A tryptophan, flanked on its strand by arginine and valine, was the most distinctive residue of this site on a bacterial 8-oxo-dGTP diphosphatase, the target of a 77-residue minibinder. All structures were computed, and each mutation's effect on binding was judged by a model rather than measured.

Target: MRETKTIDVVCALIEDGAGRILATRRPPGKAYGGLWEFPGGKVEPGETPADALRREIREELDLEIEVGADEDAVEHHDDTGVCIRLRPFRATVRGGRLRLHEHTEFRWVLPVELDTLEWAPADRPIVARLAAGVSFRRRREATTEPPASGGAAGCGRG

Starting binder: MSVIRRFEERGVVMTIERDGDMLQSEFKNKDGSPIPPEYGGAALKISDYPDASDEELYEIAYKEFFQPLLAEIARRQ

Backbone model:
């Protein structure tokens, strides 16, 4: 019985302060060119997943991010016996000015609008969860979302 | 770093800045306010067009990024 080869990839769900998530468009001439994805890449030897994301986002977008909680990974199987295991992490921008180095376009998109873009196959389950999660989370967590007041006061201790 | 080319049409602006091998574009309303969240910006890699003049590059960016944005905005109205 032949074993499936698995490639571990991380991606960032980069949020703005208005509930939007950053989507980026793959360049033409690459696999799934012209389709949308969440930015990220492979974890290199000696890196943690968070370090890999910070490196990839800096290289691809000139952004400094703070990496938060991971989300459940999704798997995409291709016809060659390779499984892409894509693990998303929530993130926010801590600095930099967005510049495209690999992708051709970027958009800040509300989760309920993510389905209007054409996504690369591996990203589609994450998109579905985010779109449903906004409605589901609001219904499930209606009593606990704090207001944005108070800013970064607790974060500035370092 | 400064804007090297600007297109303005129907109250919408696309600015272009050069950033090494990239032409980086941003979209905004003429009054400076943000455009709808489905459009943020775009870029093209200059080395993909080794024979293009600067004006040819700006026209490519206009056709590839600005015209589709304008069409989308028109559909919303």
């Amino acid at each position: 019985m032949r074993e499936t080869k698995t490639i571990d990839v991380v991606c960032a769900l980069i949020e703005d302060g208005a509930g939007r998530i950053l989507a980026t468009r793959r360049p033409p001439g690459k696999a799934y060119g012209g389709l949308w994805e969440f930015p990220g890449g492979k974890v290199e030897p000696g890196e943690t997943p968070a370090d890999a994301l910070r490196r990839e986002i800096r290289e691809e977008l000139d952004l400094e991010i703070e990496v938060g909680a991971d989300e459940d990974a999704v798997e995409h199987h291709d016809d060659t016996g390779v499984c892409i295991r894509l693990r998303p992490f929530r993130a926010t921008v801590r600095g930099g000015r967005l510049r495209l180095h690999e992708h051709t376009e970027f958009r800040w998109v509300l989760p309920v609008e993510l389905d209007t873009l054409e996504w690369a196959p591996a990203d589609r389950p994450i998109v579905a969860r985010l779109a449903a999660g906004v409605s589901f989370r609001r219904r499930r967590e209606a009593t606990t979302e704090p207001p944005a007041s108070g800013g970064a006061a607790g974060c500035g201790r370092g | 770093m400064s804007v090297i080319r600007r297109f303005e049409e129907r109250g919408v602006v696309m600015t272009i800045e050069r950033d090494g091998d990239m032409l980086q574009s941003e979209f905004k309303n003429k009054d400076g306010s943000p455009i709808p969240p489905e459009y943020g910006g775009a870029a093209l890699k200059i080395s993909d067009y080794p024979d293009a003049s600067d004006e040819e590059l700006y026209e490519i960016a206009y056709k590839e990024f600005f015209q589709p944005l304008l069409a989308e905005i028109a559909r919303r109205q």

At the start, the binder's fourth strand paired with that target strand, G41 and A43 making backbone hydrogen bonds to target F106 and T104. Binder P37 bonded to the backbone of the tryptophan, W108. Each step mutated the baseline, meaning the best binder so far.

## Step 1: A43I

For the binder carrying A43I, predicted association was strongly disfavored relative to the baseline. Alanine had rested against target L100 while bonding to the T104 backbone. Isoleucine left the model without a reliable pose, suggesting that its branched bulk did not fit beside the paired strands.

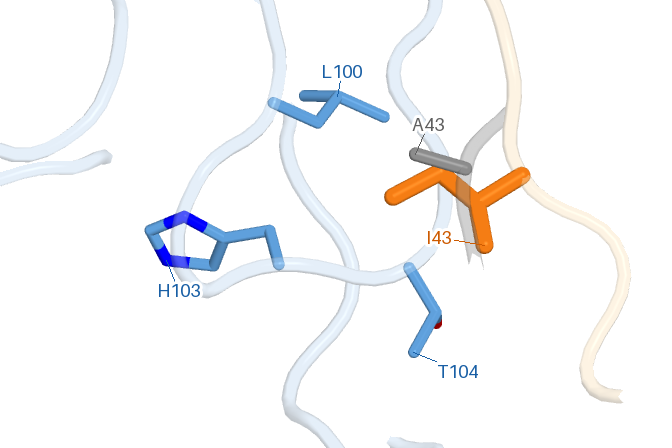
A43I near target L100, H103 and T104, with the old side chain gray, the new one orange and target residues blue. Each close-up shows one of several predicted models, with close polar atoms joined by dashes; the text goes by what most predictions agree on, which may be fewer bonds.

## Step 2: A43V

A43V was worth a look, because it impaired predicted binding. Valine kept alanine's contacts and also pressed against target T104. Elsewhere, binder M1 reached target R99, while binder F65 left target E105. Even this smaller branched residue apparently suited the position less well than alanine.

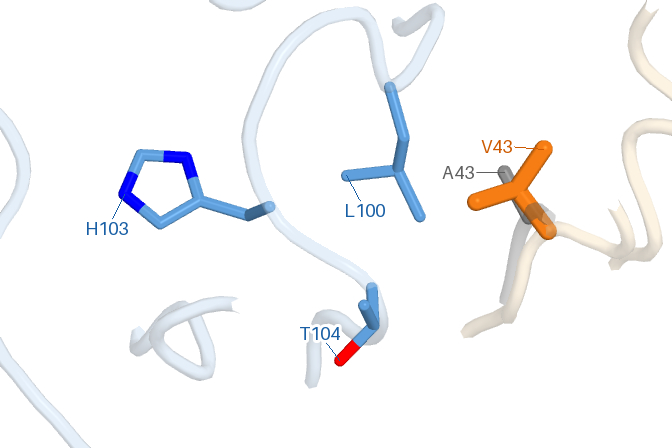
A43V beside target L100, H103 and T104.

## Step 3: M22L

With M22L in place, modelled binding stayed about level. Methionine, on the third strand, had lain against target H101, whereas leucine only grazed L100 and H101. That packing seemed dispensable, but the baseline was kept.

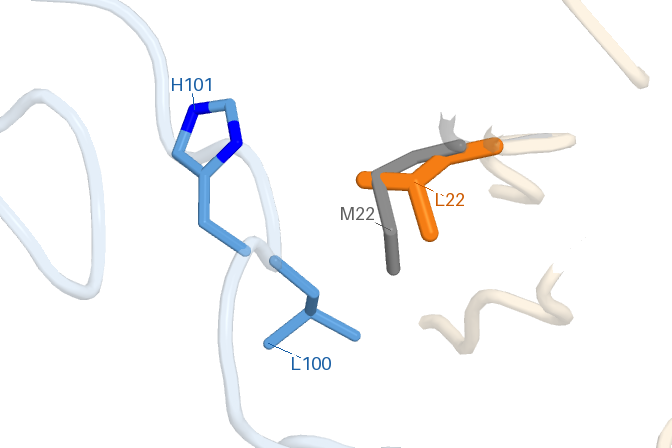
M22L with target L100 and H101.

## Step 4: I35P

I35P was predicted to make a tighter binder than the baseline, and was carried forward. Neither residue at this loop position held a steady target contact, and binder A42 lost its packing against target E105, so contacts did not explain the gain. Proline may have stiffened the loop in a useful shape.

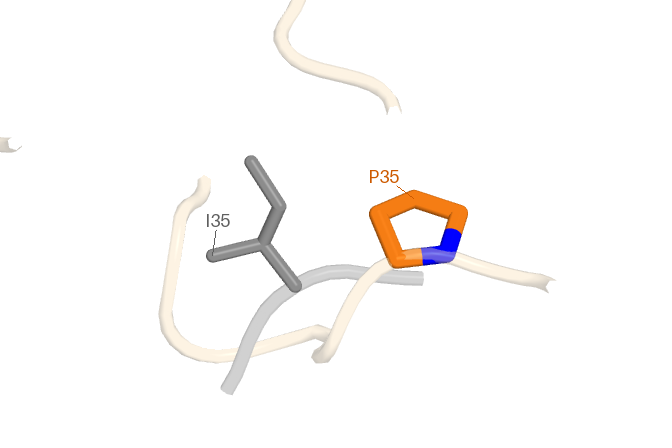
I35P, with the old binder laid onto the new pose and no target residue near enough to draw.

## Step 5: F65H

The F65H variant outperformed the baseline in computed binding and replaced it. Phenylalanine, on the binder's helix, had only brushed target T104 and E105, while histidine settled against E105. A smaller, polar ring plausibly made a better neighbor for a carboxylate.

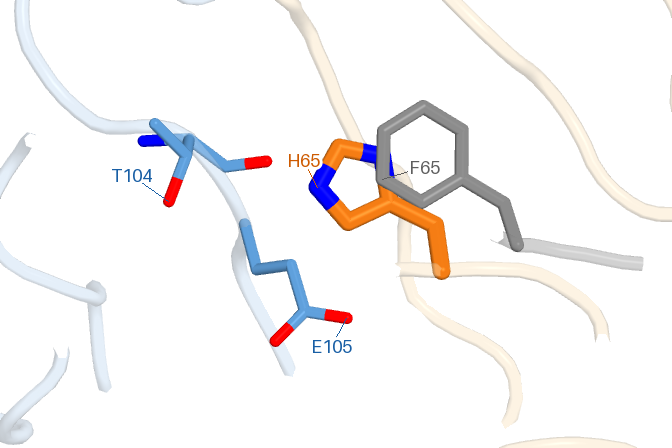
F65H facing target T104 and E105.

## Step 6: G40A and K45Y

For the binder carrying G40A and K45Y, both on the fourth strand, modelled association was strongly disfavored. Position 40 still skimmed target F106 and R107. Tyrosine traded lysine's salt bridge with target E102 for a hydrogen bond to that residue's backbone and packing against target P27. Binder E26 and H65 also lost contacts with target R99 and E105, respectively. The lost charge may have mattered, but neither mutation was tested alone.

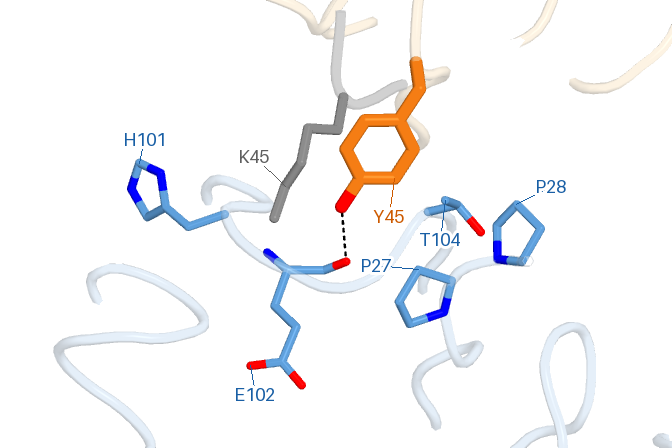
K45Y among target P27, P28, H101, E102 and T104.

## Step 7: Y49L

Y49L merited a look, because it hardly moved predicted binding. Neither side chain at this loop position engaged the target steadily, which fitted the neutral result. Tyrosine stayed.

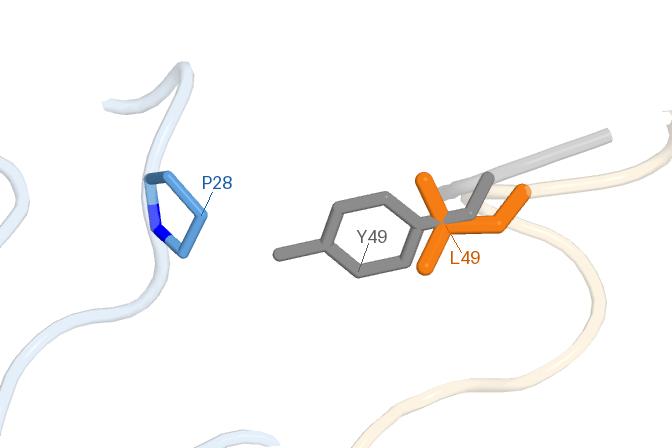
Y49L near target P28.

## Step 8: G41K

With G41K in place, computed binding fell sharply. Glycine's backbone hydrogen bond to target F106 gave way to a glancing touch, the pose shifted, and contacts with target R99, L100 and W108 were lost. There was probably no room for a long side chain where the strands met.

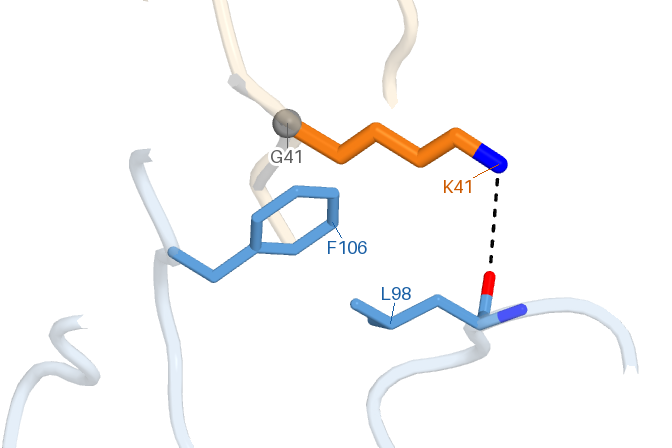
G41K with target L98 and F106.

## Step 9: E64D

E64D left the binder, by prediction, neither tighter nor looser, and was not kept. Both acids at this helix position made only marginal contact with target E105, so shortening the side chain apparently changed little.

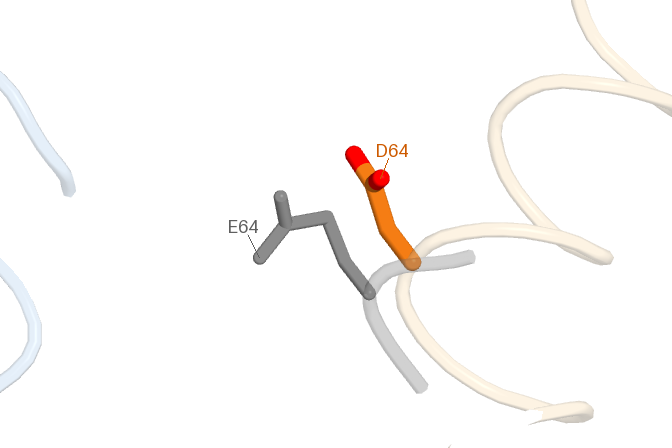
E64D, with no target residue close enough to show.

## Step 10: G41A and K45R

The variant with G41A and K45R underperformed the baseline in predicted binding. Alanine kept the backbone bond to target F106 and added packing there, while arginine kept the salt bridge to target E102 and bonded to the H101 backbone. However, binder E17, Q24 and H65 lost contacts with target R99, L100 and E105, respectively. Even a methyl group at position 41 may have nudged the strand, though the two effects could not be separated.

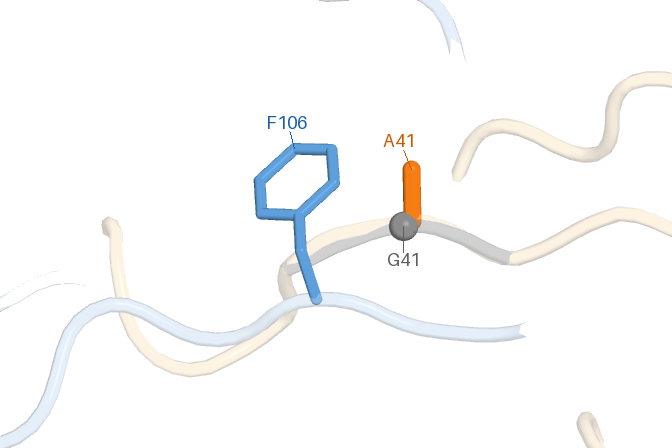
G41A against target F106.

## Step 11: E26A

For the binder carrying E26A, computed association was on par with the baseline, which stood. Alanine removed this third-strand residue's salt bridges to target R97 and R99. Such pairs often contribute little when exposed, because water competes for both charges, and that may have applied here.

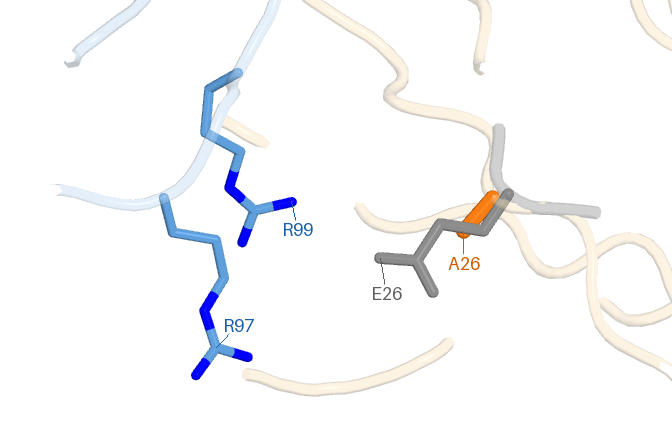
E26A opposite target R97 and R99.

## Step 12: E64P

E64P deserved a look, because it greatly impaired modelled binding. Only a faint contact with target E105 disappeared, too little to explain the drop. Proline lacks the amide hydrogen used in helical bonding, so it probably distorted a helix that had tolerated aspartate.

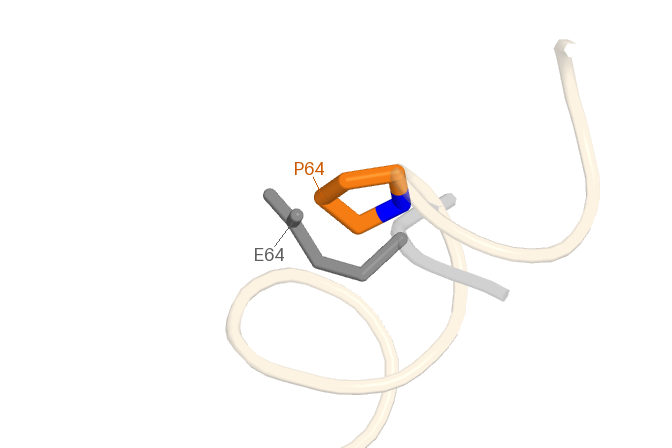
E64P, with the old binder overlaid on the new pose and no target residue within drawing range.

## Step 13: M22V and E38G

With M22V and E38G in place, predicted binding rose, and both joined the baseline. Valine gave up methionine's packing against target H101. Glycine gave up a salt bridge to target R20 but kept its backbone hydrogen bond to target R107.

The backbones of binder P35 and P36 now bonded to R107 as well, and binder E17 gained a salt bridge to target R97. In exchange, binder P37 stopped packing against target R20 and W108, and binder E26 lost target R99. Glycine's flexibility may have let the loop settle around R107, but neither mutation could be credited alone.

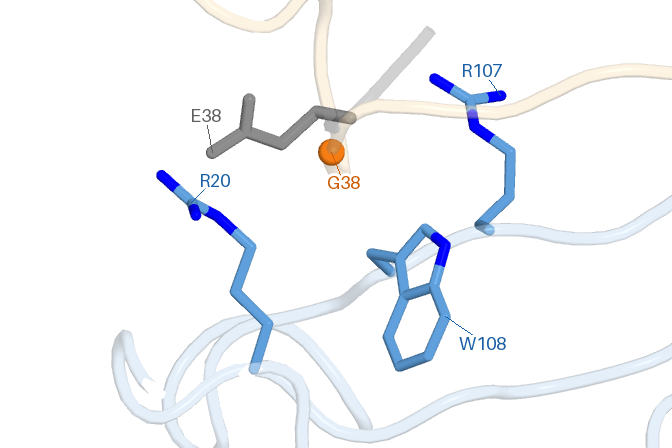
E38G near target R20, R107 and W108.

## Step 14: P36V

P36V was expected to make a looser binder than the baseline. Valine held no steady contact, the backbone bonds from binder positions 35, 36 and 38 to target R107 all vanished, and binder P37 left target V109. The proline ring had probably helped aim the loop's carbonyls at the arginine.

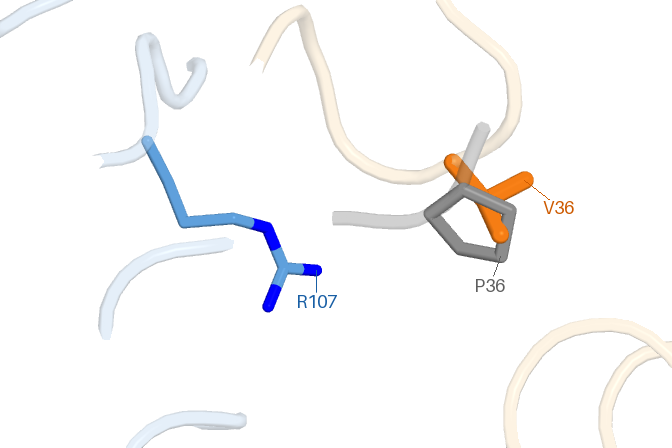
P36V beside target R107.

## Step 15: A42L

The A42L variant fell far short of the baseline in computed binding. Leucine lay against target E105, as alanine had, but the binder's loop rearranged. Its P35, P36 and P37 lost contacts with target R107, while new hydrogen bonds formed to target R20 and W108. Extra bulk on the fourth strand may have displaced the loop.

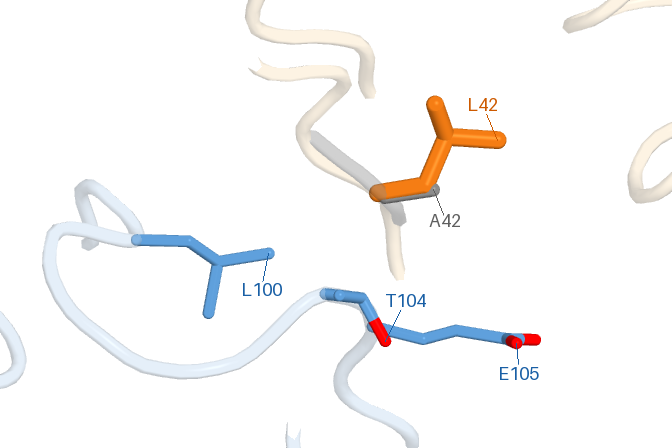
A42L with target L100, T104 and E105.

## Step 16: A42E

For the binder carrying A42E, predicted association was heavily disfavored. Glutamate still touched target E105 but brought a like charge close to it, and the same three loop contacts with target R107 disappeared. Repulsion may have contributed, although the leucine result pointed to size as the shared problem.

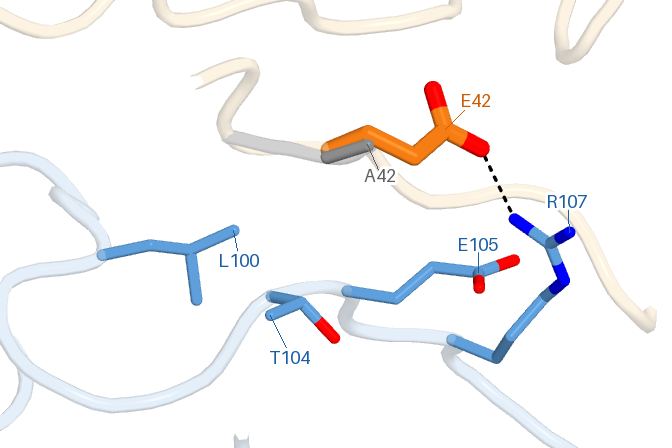
A42E among target L100, T104, E105 and R107.

## Step 17: F27A

F27A was worth examining, because it weakened predicted binding. This third-strand phenylalanine had only grazed target E105 and R107, and alanine made no steady contact. Binder Y39 gained packing against target W108, but binder E26 lost target R97, and P35 and P36 released target R107. The ring may have supported the loop from within the binder.

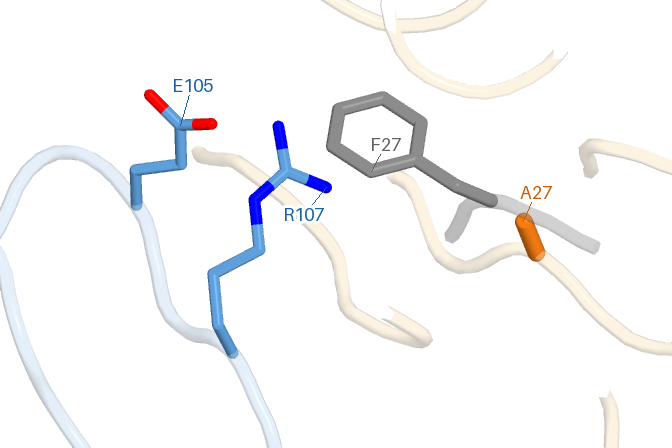
F27A near target E105 and R107.

## Step 18: Y39R

With Y39R in place, modelled binding fell. Arginine kept the backbone bond to target W108 and added packing there, yet binder P35 and P37 lost their contacts with target R107 and V109, respectively. A positive charge near the target's arginines may have unsettled the loop.

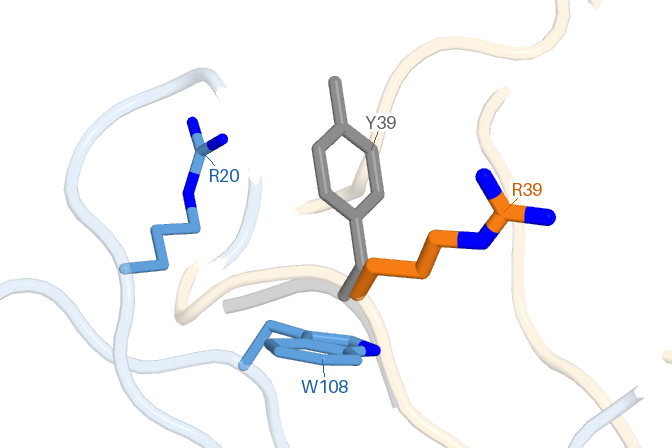
Y39R alongside target R20 and W108.

## Step 19: P36A

P36A was predicted to make the binder looser. Positions 35 and 36 lost their backbone bonds to target R107, and binder P37 came away from target R107 and V109. New contacts from binder H65 to target E105 and binder E72 to target R107 did not compensate. As with valine, the likely cause was the loss of proline's rigidity.

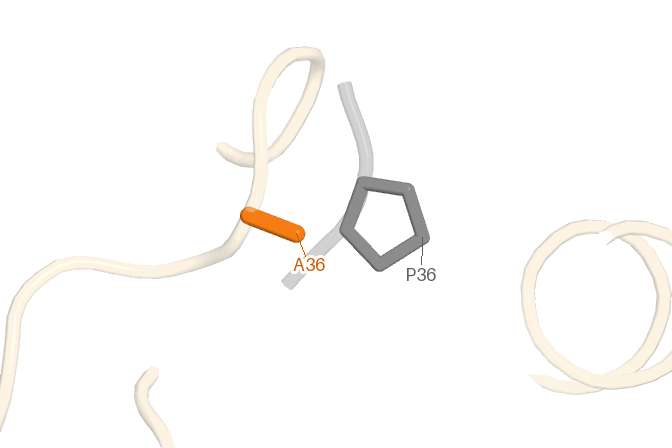
P36A, with the old binder superimposed on the new pose and no target residue close enough to appear.

## What the target wanted

The best design carried M22V, I35P, E38G and F65H, and its predicted binding was far better than that of the starting binder.

Final binder: MSVIRRFEERGVVMTIERDGDVLQSEFKNKDGSPPPPGYGGAALKISDYPDASDEELYEIAYKEHFQPLLAEIARRQ

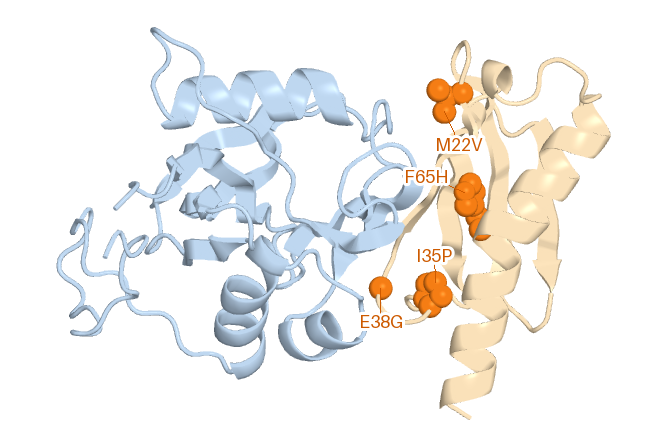
The final complex, with the target pale blue, the binder pale orange and side chains changed from the start as orange spheres.

The predictions favored a binder strand paired closely with target T104 through F106, with glycine at binder position 41 and alanines at 42 and 43. They also favored a proline-rich loop, in which P35, P36 and G38 offered backbone bonds to target R107, P37 lay against target R107, V109 and E113, and Y39 bonded to the target W108 backbone. Phenylalanine was preferred to alanine at binder position 27, and histidine to phenylalanine at 65, although H65 held no steady contact in the final complex.

Around this core, binder E17 and E26 met target arginines, Q24 bonded to the target L100 backbone, and R76 paired with target E113. Of these, only E26 was mutated, and it appeared dispensable. The predictions argued against larger side chains at binder positions 41 to 43, replacing P36, arginine at 39, and proline in the helix at 64.